The target is the flagellar biosynthesis regulatory protein FlaF from Hyphomicrobiales.

Target sequence: MRSAAQAYKNVSRQTSSPRELEASLLLQAAARLQAVQENWDSDNGARAKLDDALLYNRKLWSVFVGDMADASHPMPRELRQNFLNIGLFVMNHTVTVMSNPQPERLGSLININREIAAGLLGRA

Starting nanobody, numbered sequentially along the chain: EVKLVESGGGLVQPGGSLRLSCAASGSISRFLFVGWYRQTPGKQRDLVADIDIFDNTYYGDSVKGRFTISRDNTKNTVYLQMNSLKPEDTAVYYCYGSSLMSRDYWGQGTQVTVSS

Modelled complex:
């Protein structure tokens, strides 16, 4: 059964827009976290899936943070700083969730990814 | 700062194989997507294949099943294995890397010619 993130990824590949491809990675990470959130009590392997989803999202954000830390990046400095601050939150919150797992704690990570993806898809 | 250099192009007969390599002067693991485009004279560059930071791959319809993309982060190199080559695969092949917000990097290209 195709997830919403997988369907979105397929559409982004068809258009070949760089923004749509970047958004598809963010949405796929959000979908992995949402699936863990929705299946929290019914999945006997839930802790391993939670850790995988959190580390998937953290790897994505580590690339974003590394890229935005490059002063030669063409994005305006204030916007780069906003992305760096979001990345710091994501890194710190990931540690918090891994040490004290609760399904409602995934919501901020899911929402951040969806909001950034929406911006990349031209809603700015 | 990051430079991409392609190699492995050349002349090959229909049905033959080639392997393209793309070496990066910086860390290739920082690209969200890295891969290959190709261009024939007078046309826009077409996406051939790419691979993301999670090793998910994408192939254009005309090459799916015949071409395989792979990446070696320890060698900072991406590869395109091209099998069952056809005359319509003749093009200049460009290595490509993309980071957040459309900061794109391109190699200079390598010619692939498929003819009898």
């Amino acid at each position: 059964m195709r997830s919403a993130a997988q369907a979105y990824k397929n559409v982004s590949r068809q258009t070949s827009s760089p923004r749509e491809l970047e958004a598809s990675l963010l949405l796929q990470a959000a979908a992995r976290l949402q699936a863990v959130q929705e299946n929290w009590d019914s999945d006997n392997g839930a802790r391993a899936k939670l850790d995988d989803a959190l580390l998937y999202n953290r790897k994505l954000w580590s690339v974003f943070v590394g890229d935005m830390a490059d002063a030669s990046h063409p994005m305006p400095r204030e916007l780069r700083q906003n992305f760096l601050n979001i990345g710091l939150f994501v890194m710190n919150h990931t540690v918090t969730v891994m040490s004290n797992p609760q399904p409602e704690r995934l919501g901020s990570l899911i929402n951040i990814n969806r909001e950034i993806a929406a911006g990349l898809l031209g809603r700015a | 700062e990051v430079k991409l250099v392609e190699s492995g192009g050349g002349l090959v007969q229909p049905g033959g194989s080639l392997r393209l390599s793309c070496a990066a002067s910086g860390s290739i693991s920082r690209f969200l997507f890295v891969g290959w485009y190709r261009q024939t004279p007078g046309k826009q560059r077409d996406l051939v294949a790419d691979i993301d930071i999670f090793d998910n791959t994408y192939y254009g319809d005309s090459v799916k099943g015949r071409f395989t993309i792979s990446r070696d982060n320890t060698k900072n190199t991406v590869y395109l294995q091209m099998n069952s080559l056809k005359p319509e695969d003749t093009a200049v092949y460009y290595c490509y890397g993309s980071s957040l917000m459309s900061r794109d990097y391109w190699g200079q290209g390598t010619q692939v010619t498929v003819s009898s």

All structures and binding effects described here, however plausible, are computed and have not been measured.

The first variant has lysine in place of Arg30 (CDR1), arginine in place of Tyr58 (CDR2) and glutamine in place of Arg103 (CDR3). Arg30 grazes the target's Val63 and Gly66, Tyr58 rests on its Arg13, and Arg103 pairs with its Asp70 and lies against His73. Predicted affinity is essentially unchanged, and the starting sequence remains the working design. Lys30 gains a salt bridge to the target's Asp67 while the other new residues make only glancing contact, so gains and losses may cancel.

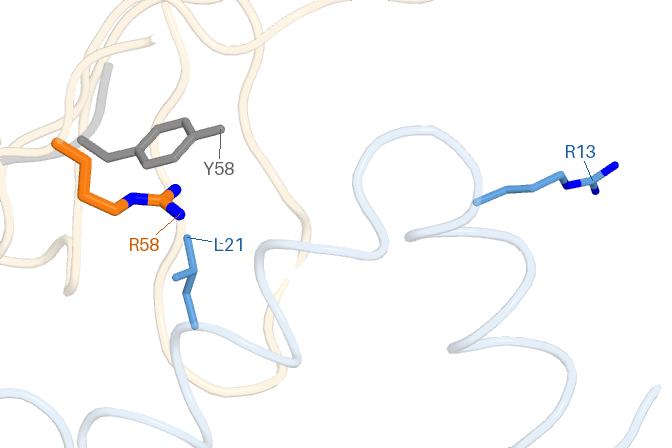
Arginine (orange) in place of Tyr58 (gray), with the target's Arg13 and Leu21 (blue). Only one of the repeated predictions is pictured each time, with dashes for its possible hydrogen bonds; only those that persist from model to model count as bonds in the text.

The next variant has aspartate in place of Ser99, a CDR3 residue that hydrogen-bonds to the target's Asp67. It underperforms in silico and is set aside. No reliable binding mode emerges, plausibly because the new carboxylate would be repelled by Asp67.

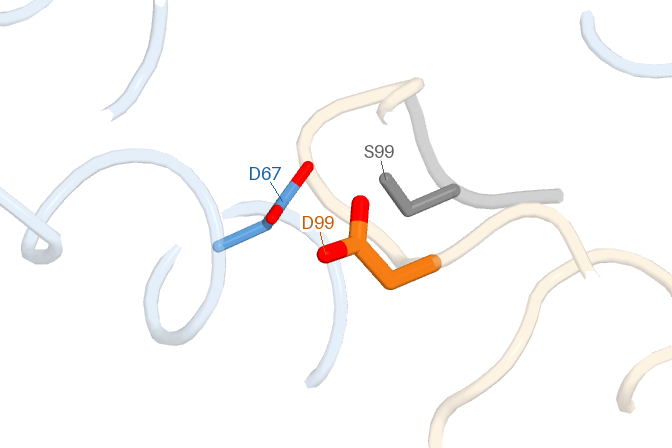
Aspartate in place of Ser99, overlaid on the earlier pose beside the target's Asp67.

Tryptophan in place of Leu32 is combined with tyrosine in place of Ile53 and glycine in place of Ser99. Leu32 lies against the target's Glu22, Leu25, Val63 and Phe64, Ile53 touches its Leu60 and bonds through the backbone to Lys59, and Ser99 bonds to Asp67. Predicted affinity decreases, and the complex cannot be modelled with confidence. The larger rings may crowd the target's helices, although no single mutation can be blamed.

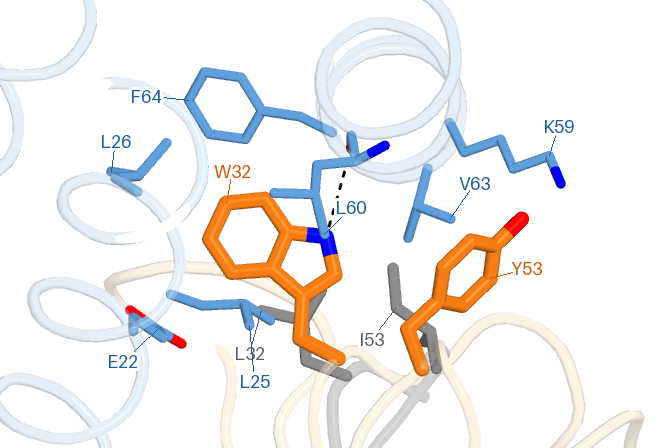
Tryptophan in place of Leu32 and tyrosine in place of Ile53, with the target's Leu25, Leu60, Val63 and Phe64.

Tyrosine in place of Phe54 adds a hydroxyl to a CDR2 ring that sits among the target's Leu25, Tyr56, Lys59 and Leu60. This variant outperforms the working design by a wide margin in silico and replaces it. The ring keeps most of its packing and gains a hydrogen bond to the backbone of the target's Tyr56, which may help seat the loop. The binder's Arg30 also forms a salt bridge with the target's Asp70.

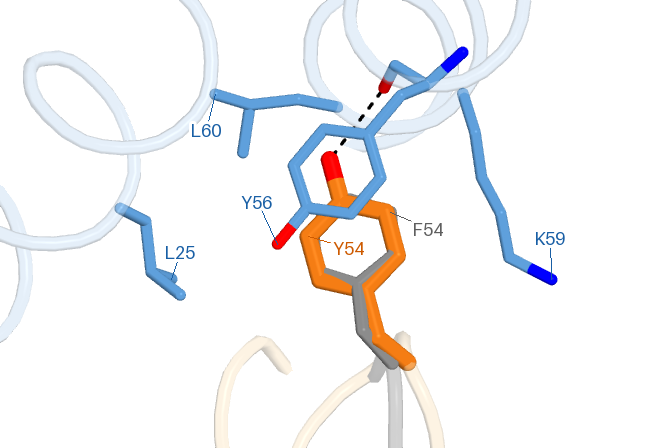
Tyrosine in place of Phe54, with the target's Leu25, Tyr56, Lys59 and Leu60.

Asparagine is then tried in place of Ser99, which now only brushes the target's Glu22, Asp67 and His73. The result is a decrease in predicted affinity. Asn99 hydrogen-bonds to Asp67, but the binder's Leu100 loses its backbone bond to His73, suggesting that the new contact comes at the expense of the loop's fit.

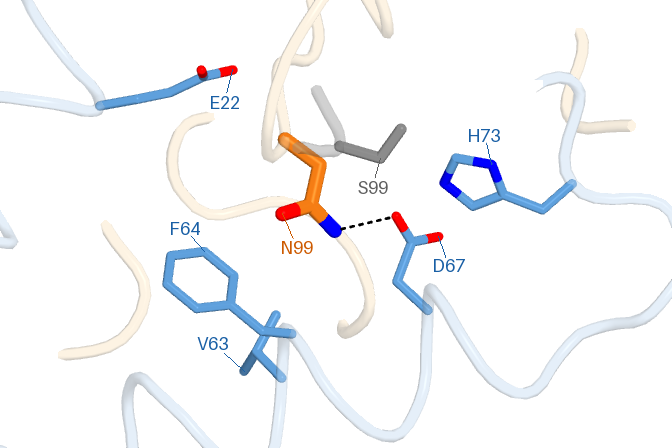
Asparagine in place of Ser99, with the target's Glu22, Asp67 and His73.

Alanine in place of Leu32 shortens a side chain that covers the target's Leu25, Val63 and Phe64. The variant underperforms in silico. Alanine hardly reaches Leu25 and Val63, probably leaving this hydrophobic patch underfilled. The binder's Ser98 gains a hydrogen bond to the target's Glu22, but its Asp104 now lies unfavorably close to that same acid.

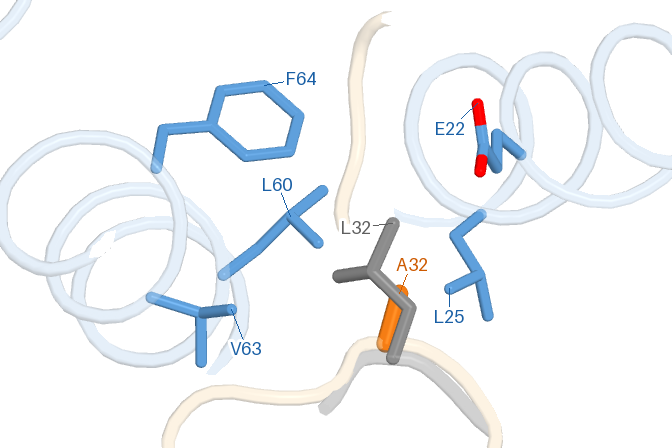
Alanine in place of Leu32, with the target's Leu25, Val63 and Phe64.

Another variant has phenylalanine in place of Ser102, a CDR3 residue that hydrogen-bonds to the target's Arg19 and, through its backbone, to Glu22. Predicted affinity decreases sharply. Phe102 holds no lasting contact, and the binder's Tyr58 lets go of the target's Gln14. A bulky nonpolar ring seems a poor match for this charged stretch of helix.

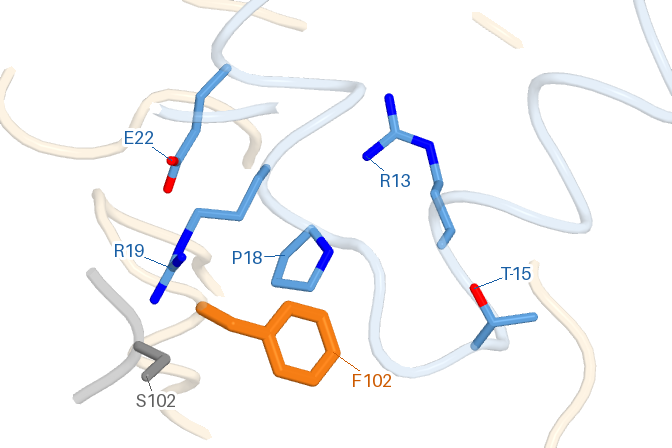
Phenylalanine in place of Ser102, with the target's Pro18, Arg19 and Glu22.

Arginine in place of Tyr54 exchanges the ring that contacts the target's Leu25, Tyr56 and Lys59 for a flexible, charged chain. This variant underperforms badly in silico, with no dependable pose. Lost aromatic packing and a positive charge beside Lys59 are both likely costs.

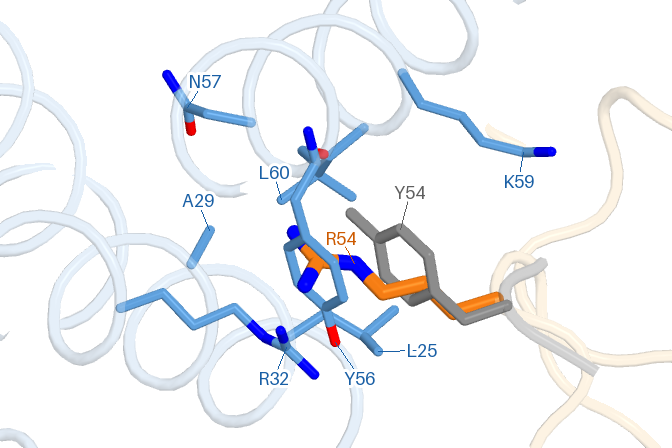
Arginine in place of Tyr54, overlaid on the earlier pose with the target's Leu25, Tyr56 and Lys59.

Phenylalanine in place of Tyr54 comes together with lysine in place of Ser99 and isoleucine in place of Asp104. Tyr54 packs into the target's Leu25 site and bonds to its Tyr56 backbone, Ser99 skims Glu22, Asp67 and His73, and Asp104 has no stable partner. Predicted affinity increases, and all three mutations enter the working design. Phe54 gives up the hydrogen bond but regains Leu60, Lys99 only brushes Glu22 and Asp67, and Ile104 makes no steady contact. Since tyrosine was favored at position 54 when tested alone, the gain may come from a more positive CDR3 facing those target acids, though the direct contacts do not establish this.

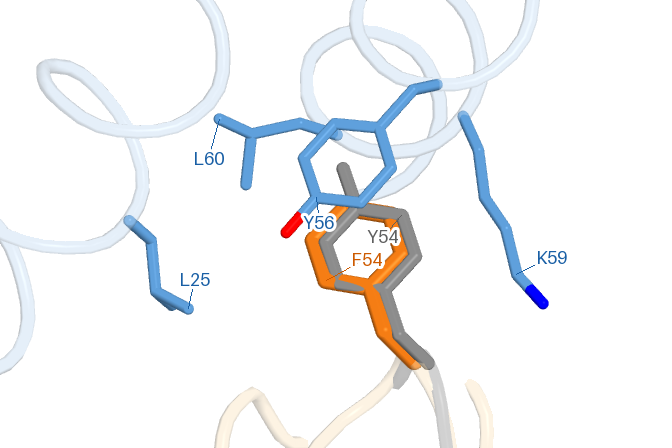
Phenylalanine in place of Tyr54, with the target's Leu25, Tyr56, Lys59 and Leu60.

Glutamine in place of Ser102 lengthens the polar side chain that bonds to the target's Arg19. In silico, the variant underperforms the working design. Gln102 keeps the backbone bond to Glu22 and leans on Pro18 and Arg19, but the hydrogen bond to Arg19 disappears, as does the packing of the binder's Met101 against it. As with phenylalanine, the extra size may be the problem.

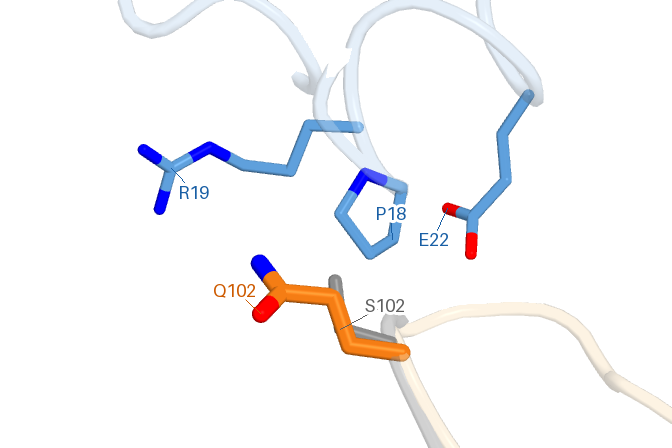
Glutamine in place of Ser102, with the target's Pro18, Arg19 and Glu22.

The next variant has valine in place of Ile53, tyrosine in place of Met101 and glycine in place of Ser102. Ile53 contacts the target's Lys59, Leu60 and Val63, Met101 lies against its Arg19 and Met75, and Ser102 bonds to Arg19 and Glu22. The combination outperforms the working design in silico and is carried forward. Tyr101 keeps methionine's partners and extends to Met68, Leu79, Phe83 and Leu120. Val53 settles against Leu25 and Lys59, and Gly102 retains the backbone bond to Glu22. Fuller occupation of the hydrophobic pocket by Tyr101 is a likely contributor, but the mutations are not tested separately.

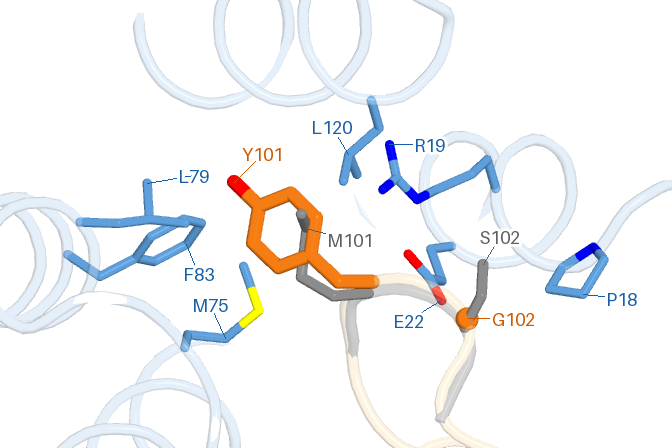
Tyrosine in place of Met101 and glycine in place of Ser102, with the target's Arg19, Glu22, Met75, Leu79, Phe83 and Leu120.

Leucine in place of Val53 enlarges a residue resting on the target's Leu25 and Lys59. Predicted affinity decreases. Leu53 bonds through its backbone to Lys59 and exchanges Leu25 for Leu60, while the binder's Tyr101 withdraws from the target's Met68, Phe83 and Leu120. A small change in CDR2 thus appears to unseat CDR3.

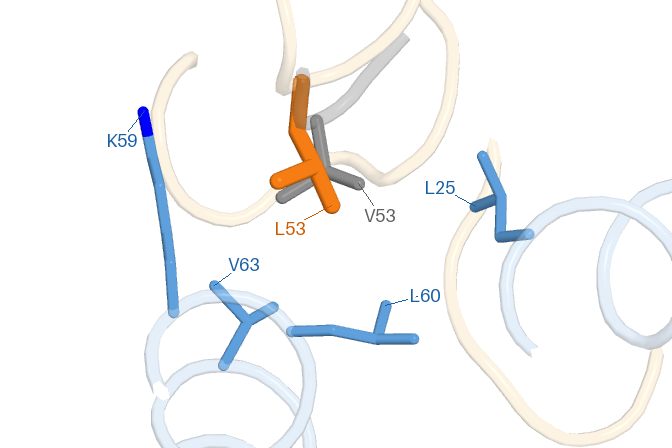
Leucine in place of Val53, with the target's Leu25, Lys59 and Leu60.

Glycine in place of Ser29, glutamate in place of Asp50 and isoleucine in place of Leu100 are tested together. Ser29 grazes the target's Val63, Asp50 pairs with its Arg13, and Leu100 nestles among Glu22, Phe64, Met68, Phe83 and Leu120. The variant underperforms in silico. Gly29 and Glu50 preserve the earlier contacts, whereas Ile100 loses Met68, perhaps because its branched shape fits less well. New salt bridges from the binder's Arg30 and Lys99 to the target's Asp70 and Asp67 evidently do not compensate.

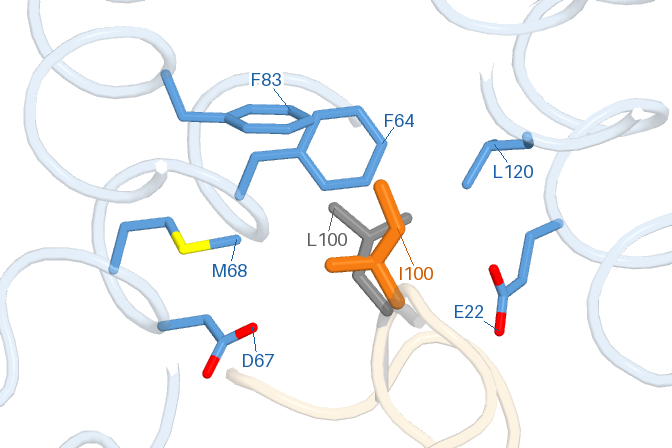
Isoleucine in place of Leu100, with the target's Phe64, Met68, Phe83 and Leu120.

In CDR1, one variant has glycine in place of Arg30, tyrosine in place of Leu32 and isoleucine in place of Phe33. Arg30 skims the target's Val63 and Gly66, Leu32 covers its Leu25, Val63 and Phe64, and Phe33 rests on Leu21 and Leu25. A decrease in predicted affinity follows. Gly30 remains peripheral, Tyr32 bonds to Glu22 but leaves Val63, and Ile33 trades Leu25 for Arg13. The binder's Val53 also loses Leu25, so poorer burial of that target leucine may outweigh the added bond.

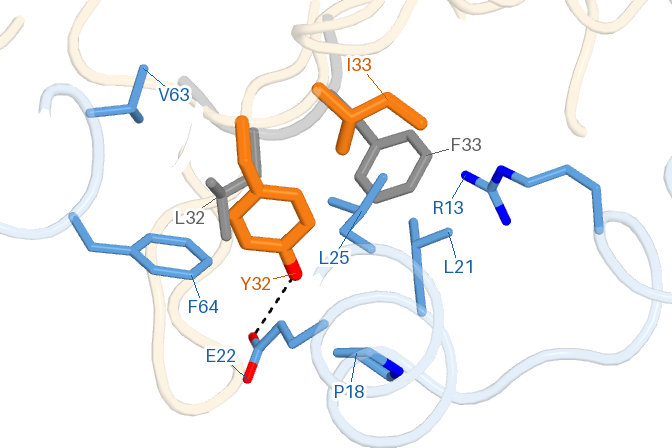
Tyrosine in place of Leu32 and isoleucine in place of Phe33, with the target's Leu21, Glu22, Leu25 and Val63.

In CDR3, phenylalanine in place of Tyr96 accompanies aspartate in place of Leu100 and isoleucine in place of Tyr101. Tyr96 hydrogen-bonds to the target's Arg13, and the other two fill the pocket lined by its Met68, Phe83 and Leu120. Predicted affinity decreases greatly, and the binder shifts on the target. Phe96 moves to Pro18 and Leu21, Asp100 bonds to His73 but sits near the like-charged Asp67, and Ile101 misses Met68, Leu79 and Leu120. Charge repulsion and a partly emptied pocket probably both contribute.

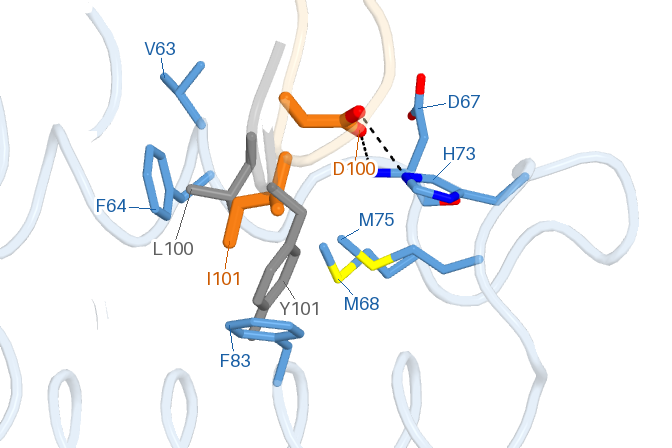
Isoleucine in place of Tyr101 and aspartate in place of Leu100, with the old binder overlaid on the new pose near the target's Phe64, Asp67, Met75 and Phe83.

A further variant has glycine in place of Tyr58, alanine in place of Leu100 and tyrosine in place of Arg103. Tyr58 engages the target's Arg13 and Gln14, Leu100 reaches into the pocket, and Arg103 forms a salt bridge with Asp67 and a hydrogen bond with His73. It underperforms by a large margin in silico. Gly58 scarcely meets Arg13, Ala100 falls short of Met68, Phe83 and Leu120, and Tyr103 merely rests on His73 and Pro74. Any of these losses could matter.

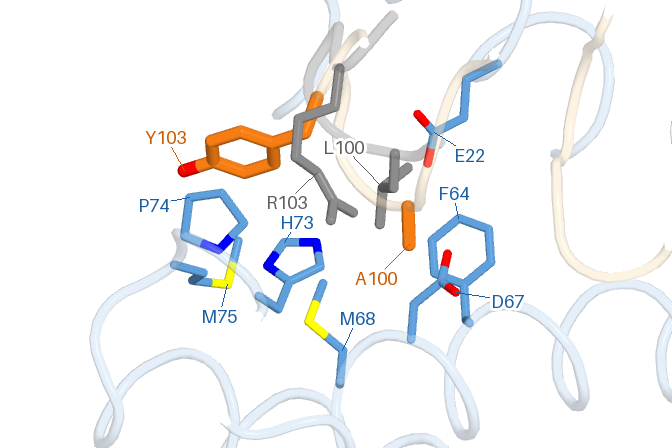
Alanine in place of Leu100 and tyrosine in place of Arg103, with the target's Phe64, Asp67, Met68, His73 and Pro74.

Tryptophan in place of Arg103 alters only the residue that bonds to the target's Asp67 and His73. Predicted affinity decreases steeply. Trp103 touches just Pro74, and a new salt bridge from the binder's Lys99 to Asp67 does not make up the loss. Because glutamine was tolerated here in an earlier combination, the ring's bulk may matter as much as the missing charge.

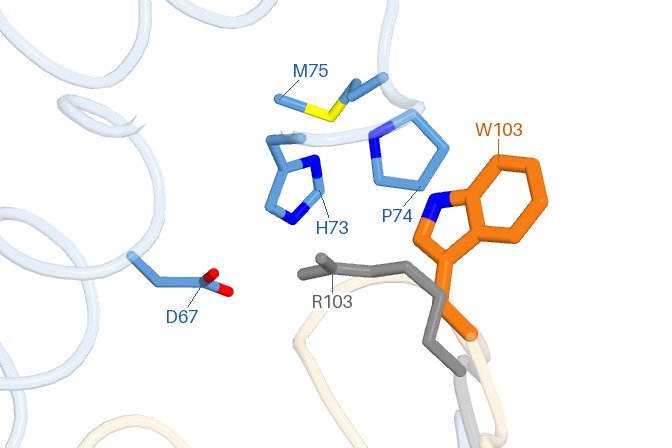
Tryptophan in place of Arg103, with the target's Asp67, His73 and Pro74.

The best design overall carries Val53, Lys99, Tyr101, Gly102 and Ile104, with position 54 back at phenylalanine. It far outperforms the starting nanobody in silico, and its interface is modelled with confidence.

Final sequence: EVKLVESGGGLVQPGGSLRLSCAASGSISRFLFVGWYRQTPGKQRDLVADIDVFDNTYYGDSVKGRFTISRDNTKNTVYLQMNSLKPEDTAVYYCYGSKLYGRIYWGQGTQVTVSS

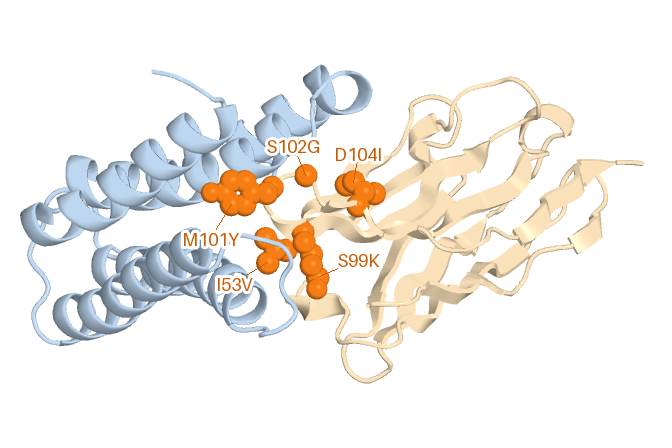
The final complex, with the target in pale blue, the binder in pale orange and side chains that differ from the start as orange spheres.

The predictions favor a binder that closely fits two hydrophobic areas of FlaF. The pocket around the target's Met68, Phe83 and Leu120 suits leucine at binder position 100 and tyrosine at 101. The helical surface around its Leu25, Tyr56 and Val63 suits leucine at 32, phenylalanine at 33, a compact valine at 53 and phenylalanine or tyrosine at 54. At the polar edges, the favored design holds the target's Arg13 and Gln14 with Asp50, Tyr58 and Tyr96, and its Asp67 and His73 with Arg103, while a small residue at 102 keeps the backbone against Glu22. The predictions disfavor acidic side chains facing the target's Asp67, a shortened side chain at 32, arginine at 54, larger residues at 102, aromatic rings at 103, and new polar contacts gained at the cost of hydrophobic packing.